User: The target is dTDP-4-dehydrorhamnose reductase from Sulfolobaceae.

Target sequence: MYKTLKEGKTVFAYKGYYSPISARKLASAIEELLALRKTGLLNVAGERISRYELALKIKEKFNLPGEVKEVDEVKGWTARRPFDSSLDYSKAKKILSVDFYSLDLEGMVL

Starting nanobody, numbered sequentially: QVQLVESGGGLVQVGGSLRLSCVVSGSVSSLPLIGWYRQAPGKRREMVADIVSSGLATYAGSVKGRFTISRDNAKKTSYLQMNNVKPEDTGVYYCRLLQSNGYWGQGTQVTVSS

Predicted starting complex, target first:
Amino acid sequence: MYKTLKEGKTVFAYKGYYSPISARKLASAIEELLALRKTGLLNVAGERISRYELALKIKEKFNLPGEVKEVDEVKGWTARRPFDSSLDYSKAKKILSVDFYSLDLEGMVL
Amino acid sequence: QVQLVESGGGLVQVGGSLRLSCVVSGSVSSLPLIGWYRQAPGKRREMVADIVSSGLATYAGSVKGRFTISRDNAKKTSYLQMNNVKPEDTGVYYCRLLQSNGYWGQGTQVTVSS
């Protein structure tokens, strides 16, 4: 996404929603979970955003020359993607003190 | 064609509040990212806040905790609630549709007086 836009090329971004999290945000959450000795199933994920909207934010944040086009389908997929694959992180937010869920555009381009 | 019209600007006292509106009209079937920017005299236009269709908002550090961006998709309108305003908040405020080619409004003046 970032590299393509930086090179002046077009990103074809799916309109569907998800909960992207940067590696550094995820690492911070994992460090705290290990210190708390937590077990079980937990959603550690970022805020709900579409892939198209994320691409637009990256382009704007870093002033990149590439274009962003919204697409209904991803080429090469054999099955339809859900329109909304975002995750509910509210349980993790109650347990953890670190802000793992806020959008980290700088961390996502590392 | 897409048009953005800002309103609600004016004179406000330091520590006061003001609410800006941005109405989007034209051939737009759904509202994408809407952003608010400002430009003080002699300075570059800077991002203040933006909001995605899902309601996720992002703020510049200088306004975080004082300003709130919102949107009403049915009215094709974005709002910027400015609380506890400071002299540094003086400038022309613009809204923008963050599509691939982008669209700007004409701007509305905000002046913070002591």

Reply: All structures and binding changes here are computed predictions, unconfirmed by measurement.

User: If the D50E/S53W/L56R variant were built, would it beat the starting design?

Reply: Probably not; it is predicted to fall far short. Originally, binder Asp50 forms a salt bridge with target Lys57, Ser53 hydrogen-bonds to target Tyr17 and Glu53, and Leu56 rests against target Glu47 and Ile49. The variant has no reliable pose, and no single edit can be blamed.

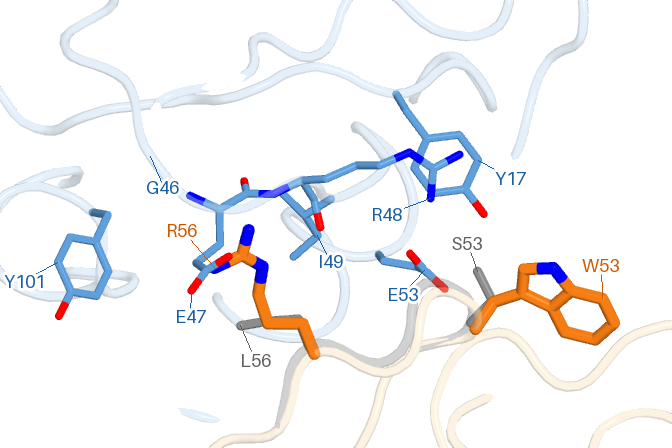
L56R and S53W overlaid on the earlier pose near target Tyr17, Glu47, Ile49 and Glu53, with old side chains gray, new ones orange and target residues blue. Throughout, dashed lines are the polar contacts of just the one model drawn; some don't hold up in repeat predictions, and the text doesn't count them.

User: Give me a call on S100M: keep, cut, or indifferent?

Reply: Cut; predicted binding worsens. Ser100, in the binder's CDR3, only grazes target Tyr52, Leu56, Lys59 and Val68. Methionine leaves the pose uncertain, and such light contacts don't explain why.

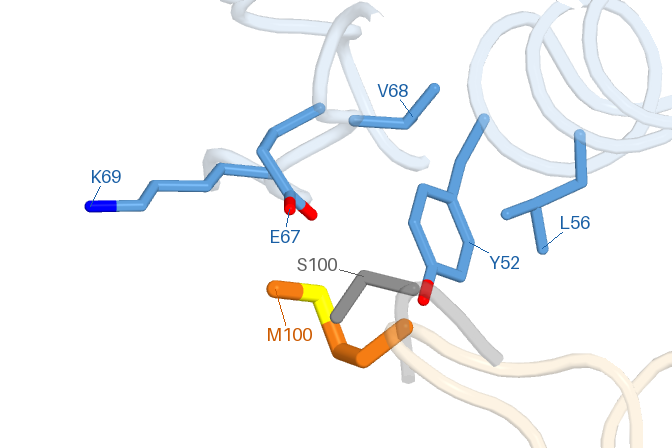
S100M overlaid on the earlier pose near target Tyr52, Leu56 and Val68.

User: I'm worried V52N/S53V/S54Y might wreck binding. Should I be?

Reply: Yes, it is predicted to worsen sharply, with no dependable pose. In CDR2, Val52 packs against target Ile49 and Glu53, while Ser54 hydrogen-bonds to target Arg48's backbone. Valine at 53 also lacks serine's hydrogen-bonding hydroxyl, one of several possible causes.

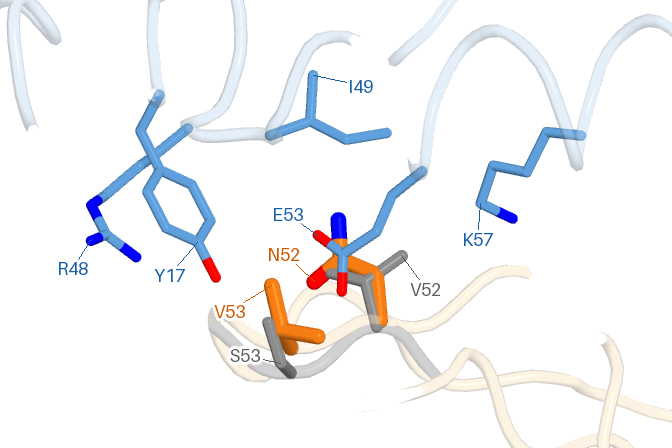
V52N and S53V overlaid on the earlier pose near target Tyr17, Ile49 and Glu53.

User: Does S53D/S54L/S100G make the binder less effective?

Reply: No, about equally effective in the prediction, so the starting sequence remains the working design. Binder Asp53 keeps the backbone hydrogen bond to target Glu53, but loses the side-chain bonds and brings like charges together. Leu54 trades its hydrogen bond for packing against target Tyr17 and Arg48, and Gly100 makes little contact. Elsewhere, binder Val52 leaves target Ile49, while Tyr37 and Arg96 gain packing against target Glu60. Gains and losses may cancel.

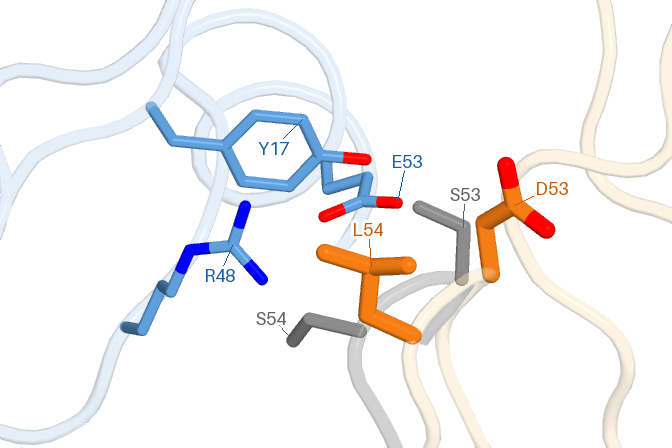
S53D and S54L beside target Tyr17, Arg48 and Glu53.

User: How does Q99T stack up against the working design?

Reply: Behind it, in predicted binding. Binder Gln99 merely brushes target Tyr52 and Leu56, yet the shorter, branched threonine yields no trustworthy pose. The contacts offer no clear reason.

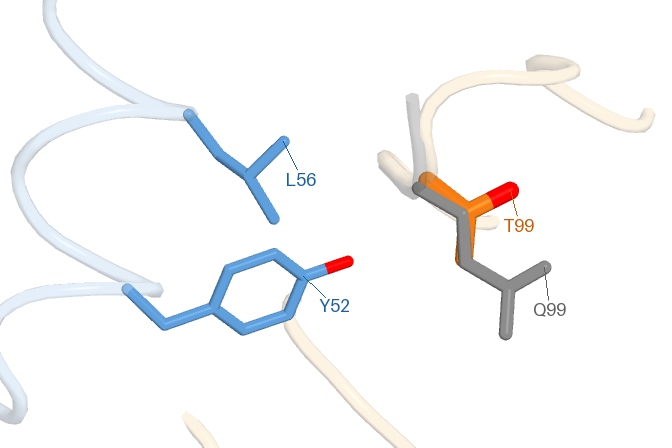
Q99T overlaid on the earlier pose near target Tyr52 and Leu56.

User: Would an S100F variant beat the working design?

Reply: Probably not; it is expected to fall short. An aromatic ring replaces the small binder serine near target Leu56 and Val68, and the pose becomes uncertain. As with methionine, added hydrophobic surface brings no computed benefit.

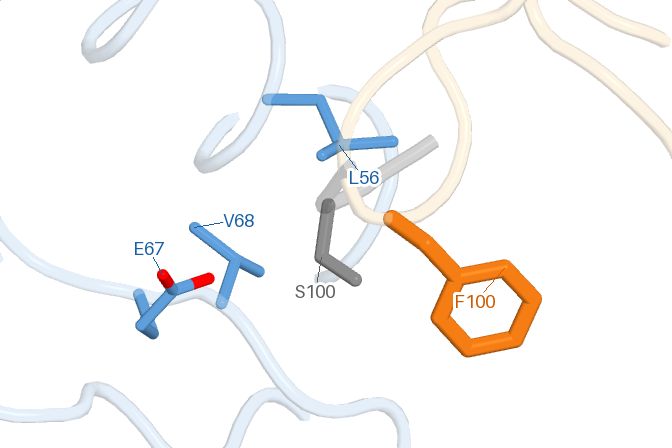
S100F overlaid on the earlier pose near target Leu56, Glu67 and Val68.

User: Keep, cut, or indifferent on L98S?

Reply: Indifferent; predicted binding is roughly flat, and the edit isn't carried forward. Binder Leu98 packs against target Glu60, whereas Ser98 meets target Lys61 in a different pose. The tie therefore doesn't show that leucine is dispensable in the original arrangement.

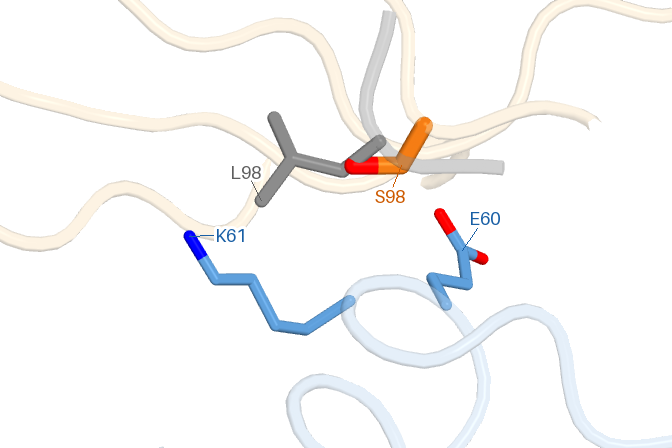
L98S near target Glu60 and Lys61, with the old binder overlaid on the new pose.

User: Should I worry about L56K/T58Y/L98W?

Reply: Yes, modelled binding drops steeply and no convincing pose emerges. Binder Leu56, beside target Glu47 and Ile49, becomes charged. Thr58, which hydrogen-bonds to target Lys57, and Leu98, against target Glu60, both become bulky aromatics. Any of these could contribute.

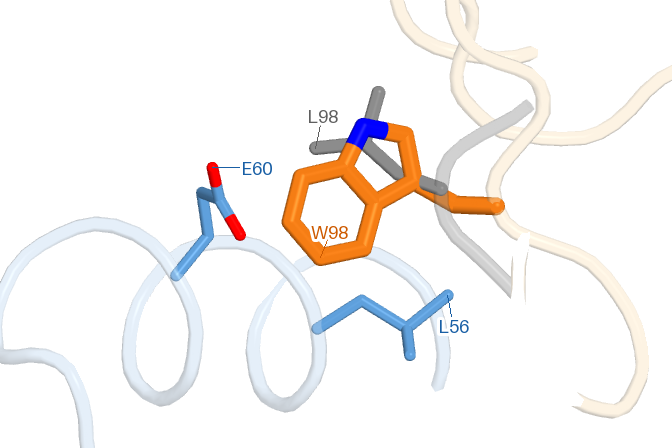
L98W overlaid on the earlier pose near target Leu56 and Glu60.

User: Does T58Y alone make the binder less effective?

Reply: Yes, less effective by prediction, and its pose is uncertain. Tyrosine has a hydroxyl too, but holds it much farther from the backbone, probably too far to reproduce binder Thr58's hydrogen bond with target Lys57.

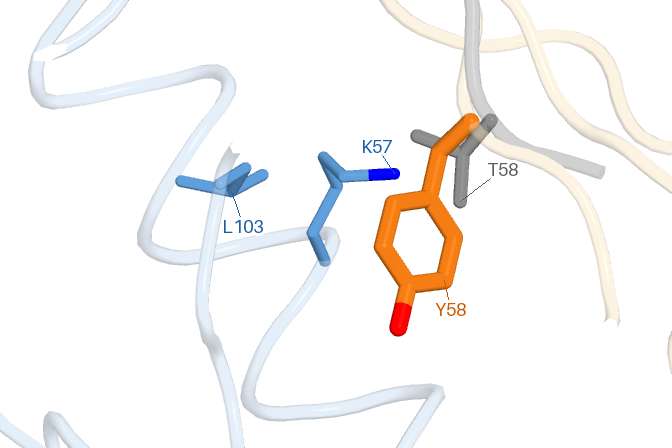
T58Y near target Lys57 and Leu103.

User: How does D50A/T58S/R96Q compare with the working design?

Reply: Far behind in the prediction, without a credible pose. The edits remove the charges behind the salt bridges from binder Asp50 to target Lys57 and binder Arg96 to target Glu60. That plausibly matters more than Ser58, which keeps a hydroxyl, though the effects aren't separated.

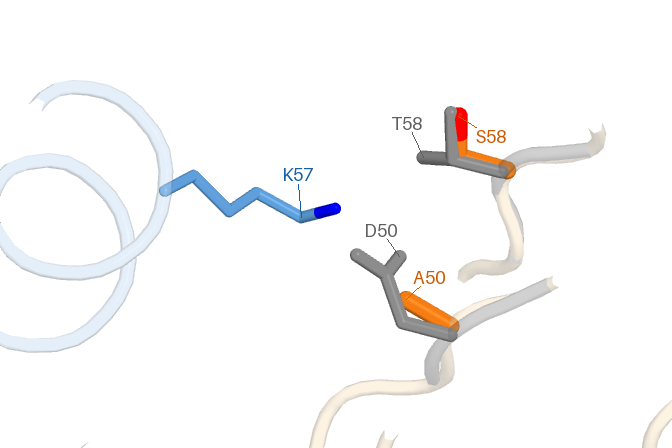
T58S and D50A overlaid on the earlier pose near target Lys57.

User: If built, would L33Q/V52H/S53H bind better than the working design?

Reply: Probably not; it is computed to be much worse, with no settled pose. Leu33, in CDR1, lies against target Leu56 and Lys57. Polar glutamine may suit that greasy contact poorly, and the histidines may crowd target Ile49 and Glu53.

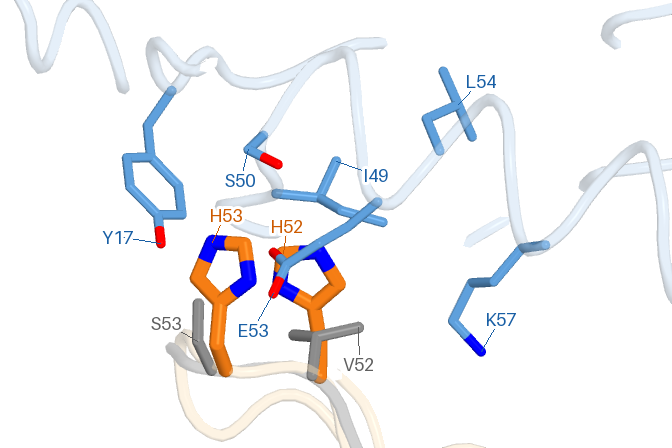
V52H and S53H overlaid on the earlier pose near target Tyr17, Ile49 and Glu53.

User: What's your call on S100A?

Reply: Cut; predicted binding worsens and the pose is unreliable. Alanine is small, so bulk alone can't explain the losses at binder position 100. Serine's hydroxyl may help near target Val68, although glycine was tolerated alongside other edits.

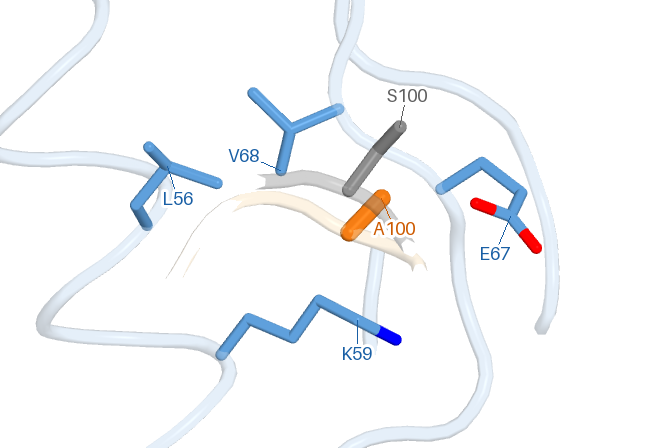
S100A overlaid on the earlier pose near target Leu56, Lys59 and Val68.

User: Could D50Y wreck binding?

Reply: Yes, a large loss is predicted, with no reliable pose. This edit isolates binder Asp50: a neutral ring replaces the short, negative side chain paired with target Lys57. Both lost charge and added bulk could be responsible.

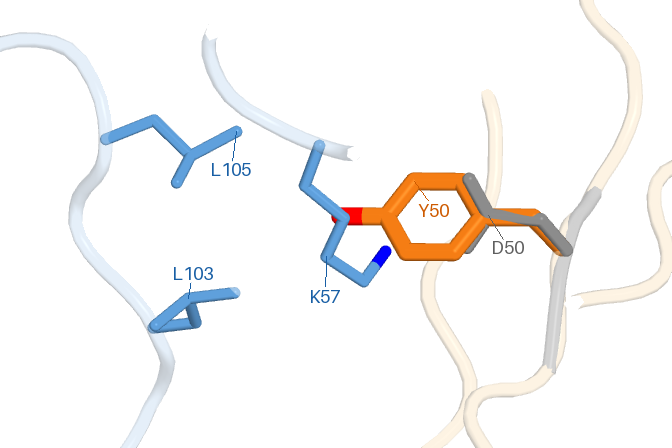
D50Y overlaid on the earlier pose near target Lys57, Leu103 and Leu105.

User: Does L33I/V52T/Q99T make the binder less effective?

Reply: No, it is predicted to be far more effective, and becomes the working design. Binder Ile33 retains target Leu56 and Lys57 and also reaches Glu53. Thr52, shaped like valine but with a hydroxyl, still packs against target Ile49 and Glu53, while Thr99 just skims target Leu56. A closer fit at 33 may help, but no edit can take sole credit. Q99T was unfavorable alone, so it is either outweighed or behaves differently here.

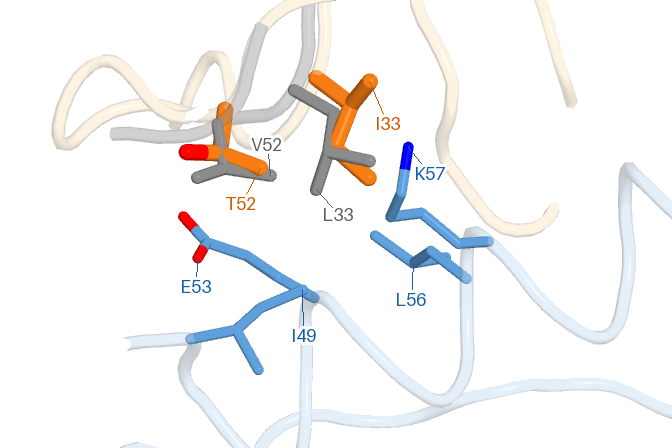
L33I and V52T beside target Ile49, Glu53, Leu56 and Lys57.

User: How does L98I stack up against this working design?

Reply: Ahead of it in predicted binding, so it is carried forward too. Binder Ile98 packs against target Glu60, as leucine did. Branching nearer the backbone may improve the fit, but the unchanged partner doesn't explain the gain.

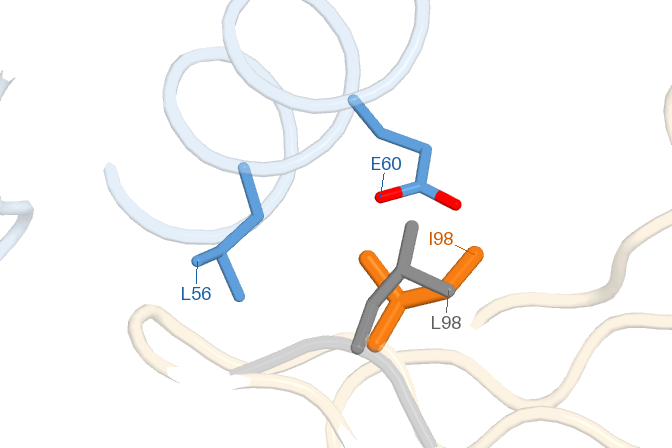
L98I beside target Leu56 and Glu60.

User: Would a D50P variant beat the working design?

Reply: Probably not; it is expected to fall well short, with no dependable pose. Proline cannot form binder Asp50's salt bridge with target Lys57 and may distort the backbone. Since it is compact, the loss fits a need for charge as well as room.

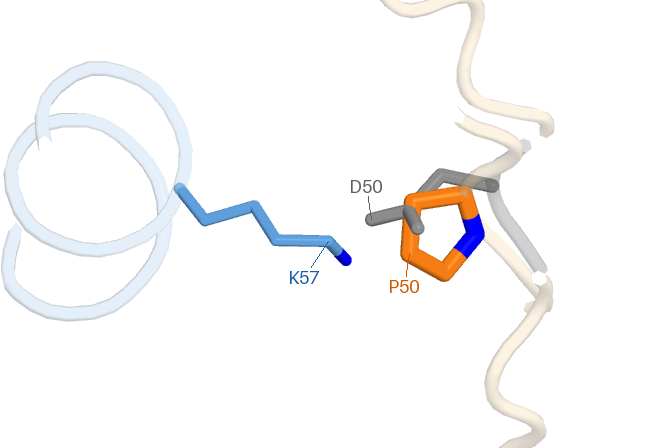
D50P overlaid on the earlier pose near target Lys57.

User: Keep, cut, or indifferent on D50W/S53N/T99W?

Reply: Cut; predicted binding worsens greatly and the pose is unresolved. Tryptophan removes the charge facing target Lys57, asparagine alters the side chain bonded to target Glu53, and another tryptophan replaces a light touch on target Leu56. The other results at binder position 50 make D50W a likely contributor.

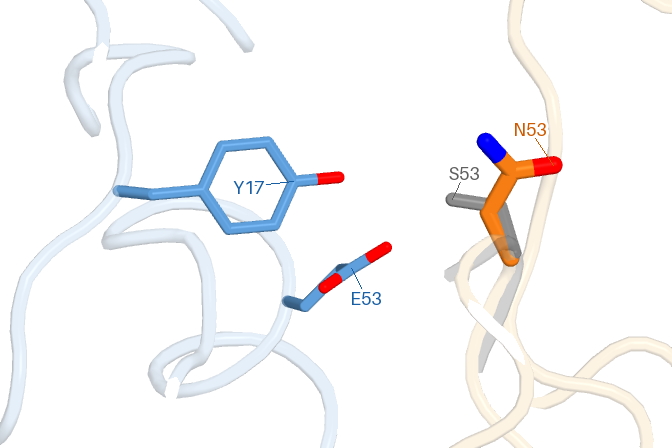
S53N overlaid on the earlier pose near target Tyr17 and Glu53.

User: Which design comes out best, and what does this target want?

Reply: L33I/V52T/L98I/Q99T is predicted to bind far better than the start, with a moderately confident interface.

Final sequence: QVQLVESGGGLVQVGGSLRLSCVVSGSVSSLPIIGWYRQAPGKRREMVADITSSGLATYAGSVKGRFTISRDNAKKTSYLQMNNVKPEDTGVYYCRLITSNGYWGQGTQVTVSS

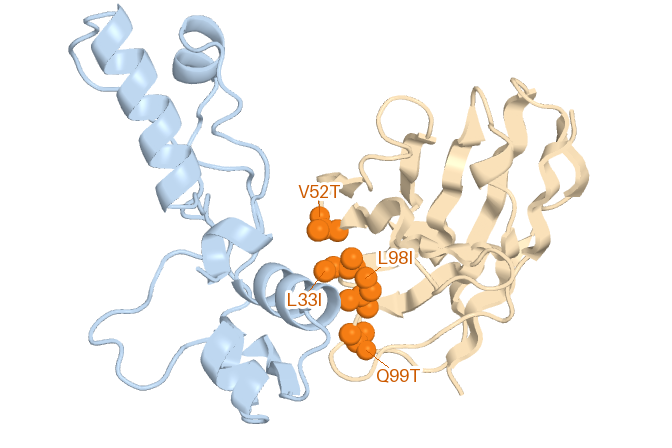
The final complex, with the target pale blue, the binder pale orange and the changed side chains as orange spheres.

The predictions favor complementary charges along the target helix carrying Glu53, Lys57 and Glu60. Binder Asp50 pairs with target Lys57, supported by a hydrogen bond from Thr58. Binder Arg96 pairs with target Glu60, supported by Tyr37. Every variant replacing Asp50 fares much worse, including the combination that keeps its charge with glutamate.

Around these pairs, the models favor modest, branched side chains: binder Ile33 and Thr52 against target Glu53, and Ile98 against target Glu60. Only Ile98's benefit is shown in isolation, and Thr99 is favored only in combination. Binder Pro32 adds packing against target Tyr52 and Leu56, and binder Leu56 covers target Glu47 and Ile49.

Small polar residues suit the remaining contacts. Binder Ser53 hydrogen-bonds to target Glu53, Ser54 rests against target Tyr17, and Ser100 hydrogen-bonds to target Val68's backbone in the final model. The predictions argue against losing the charge pairs, replacing Ser100 on its own, or introducing aromatic bulk, most clearly at binder positions 50, 58 and 100.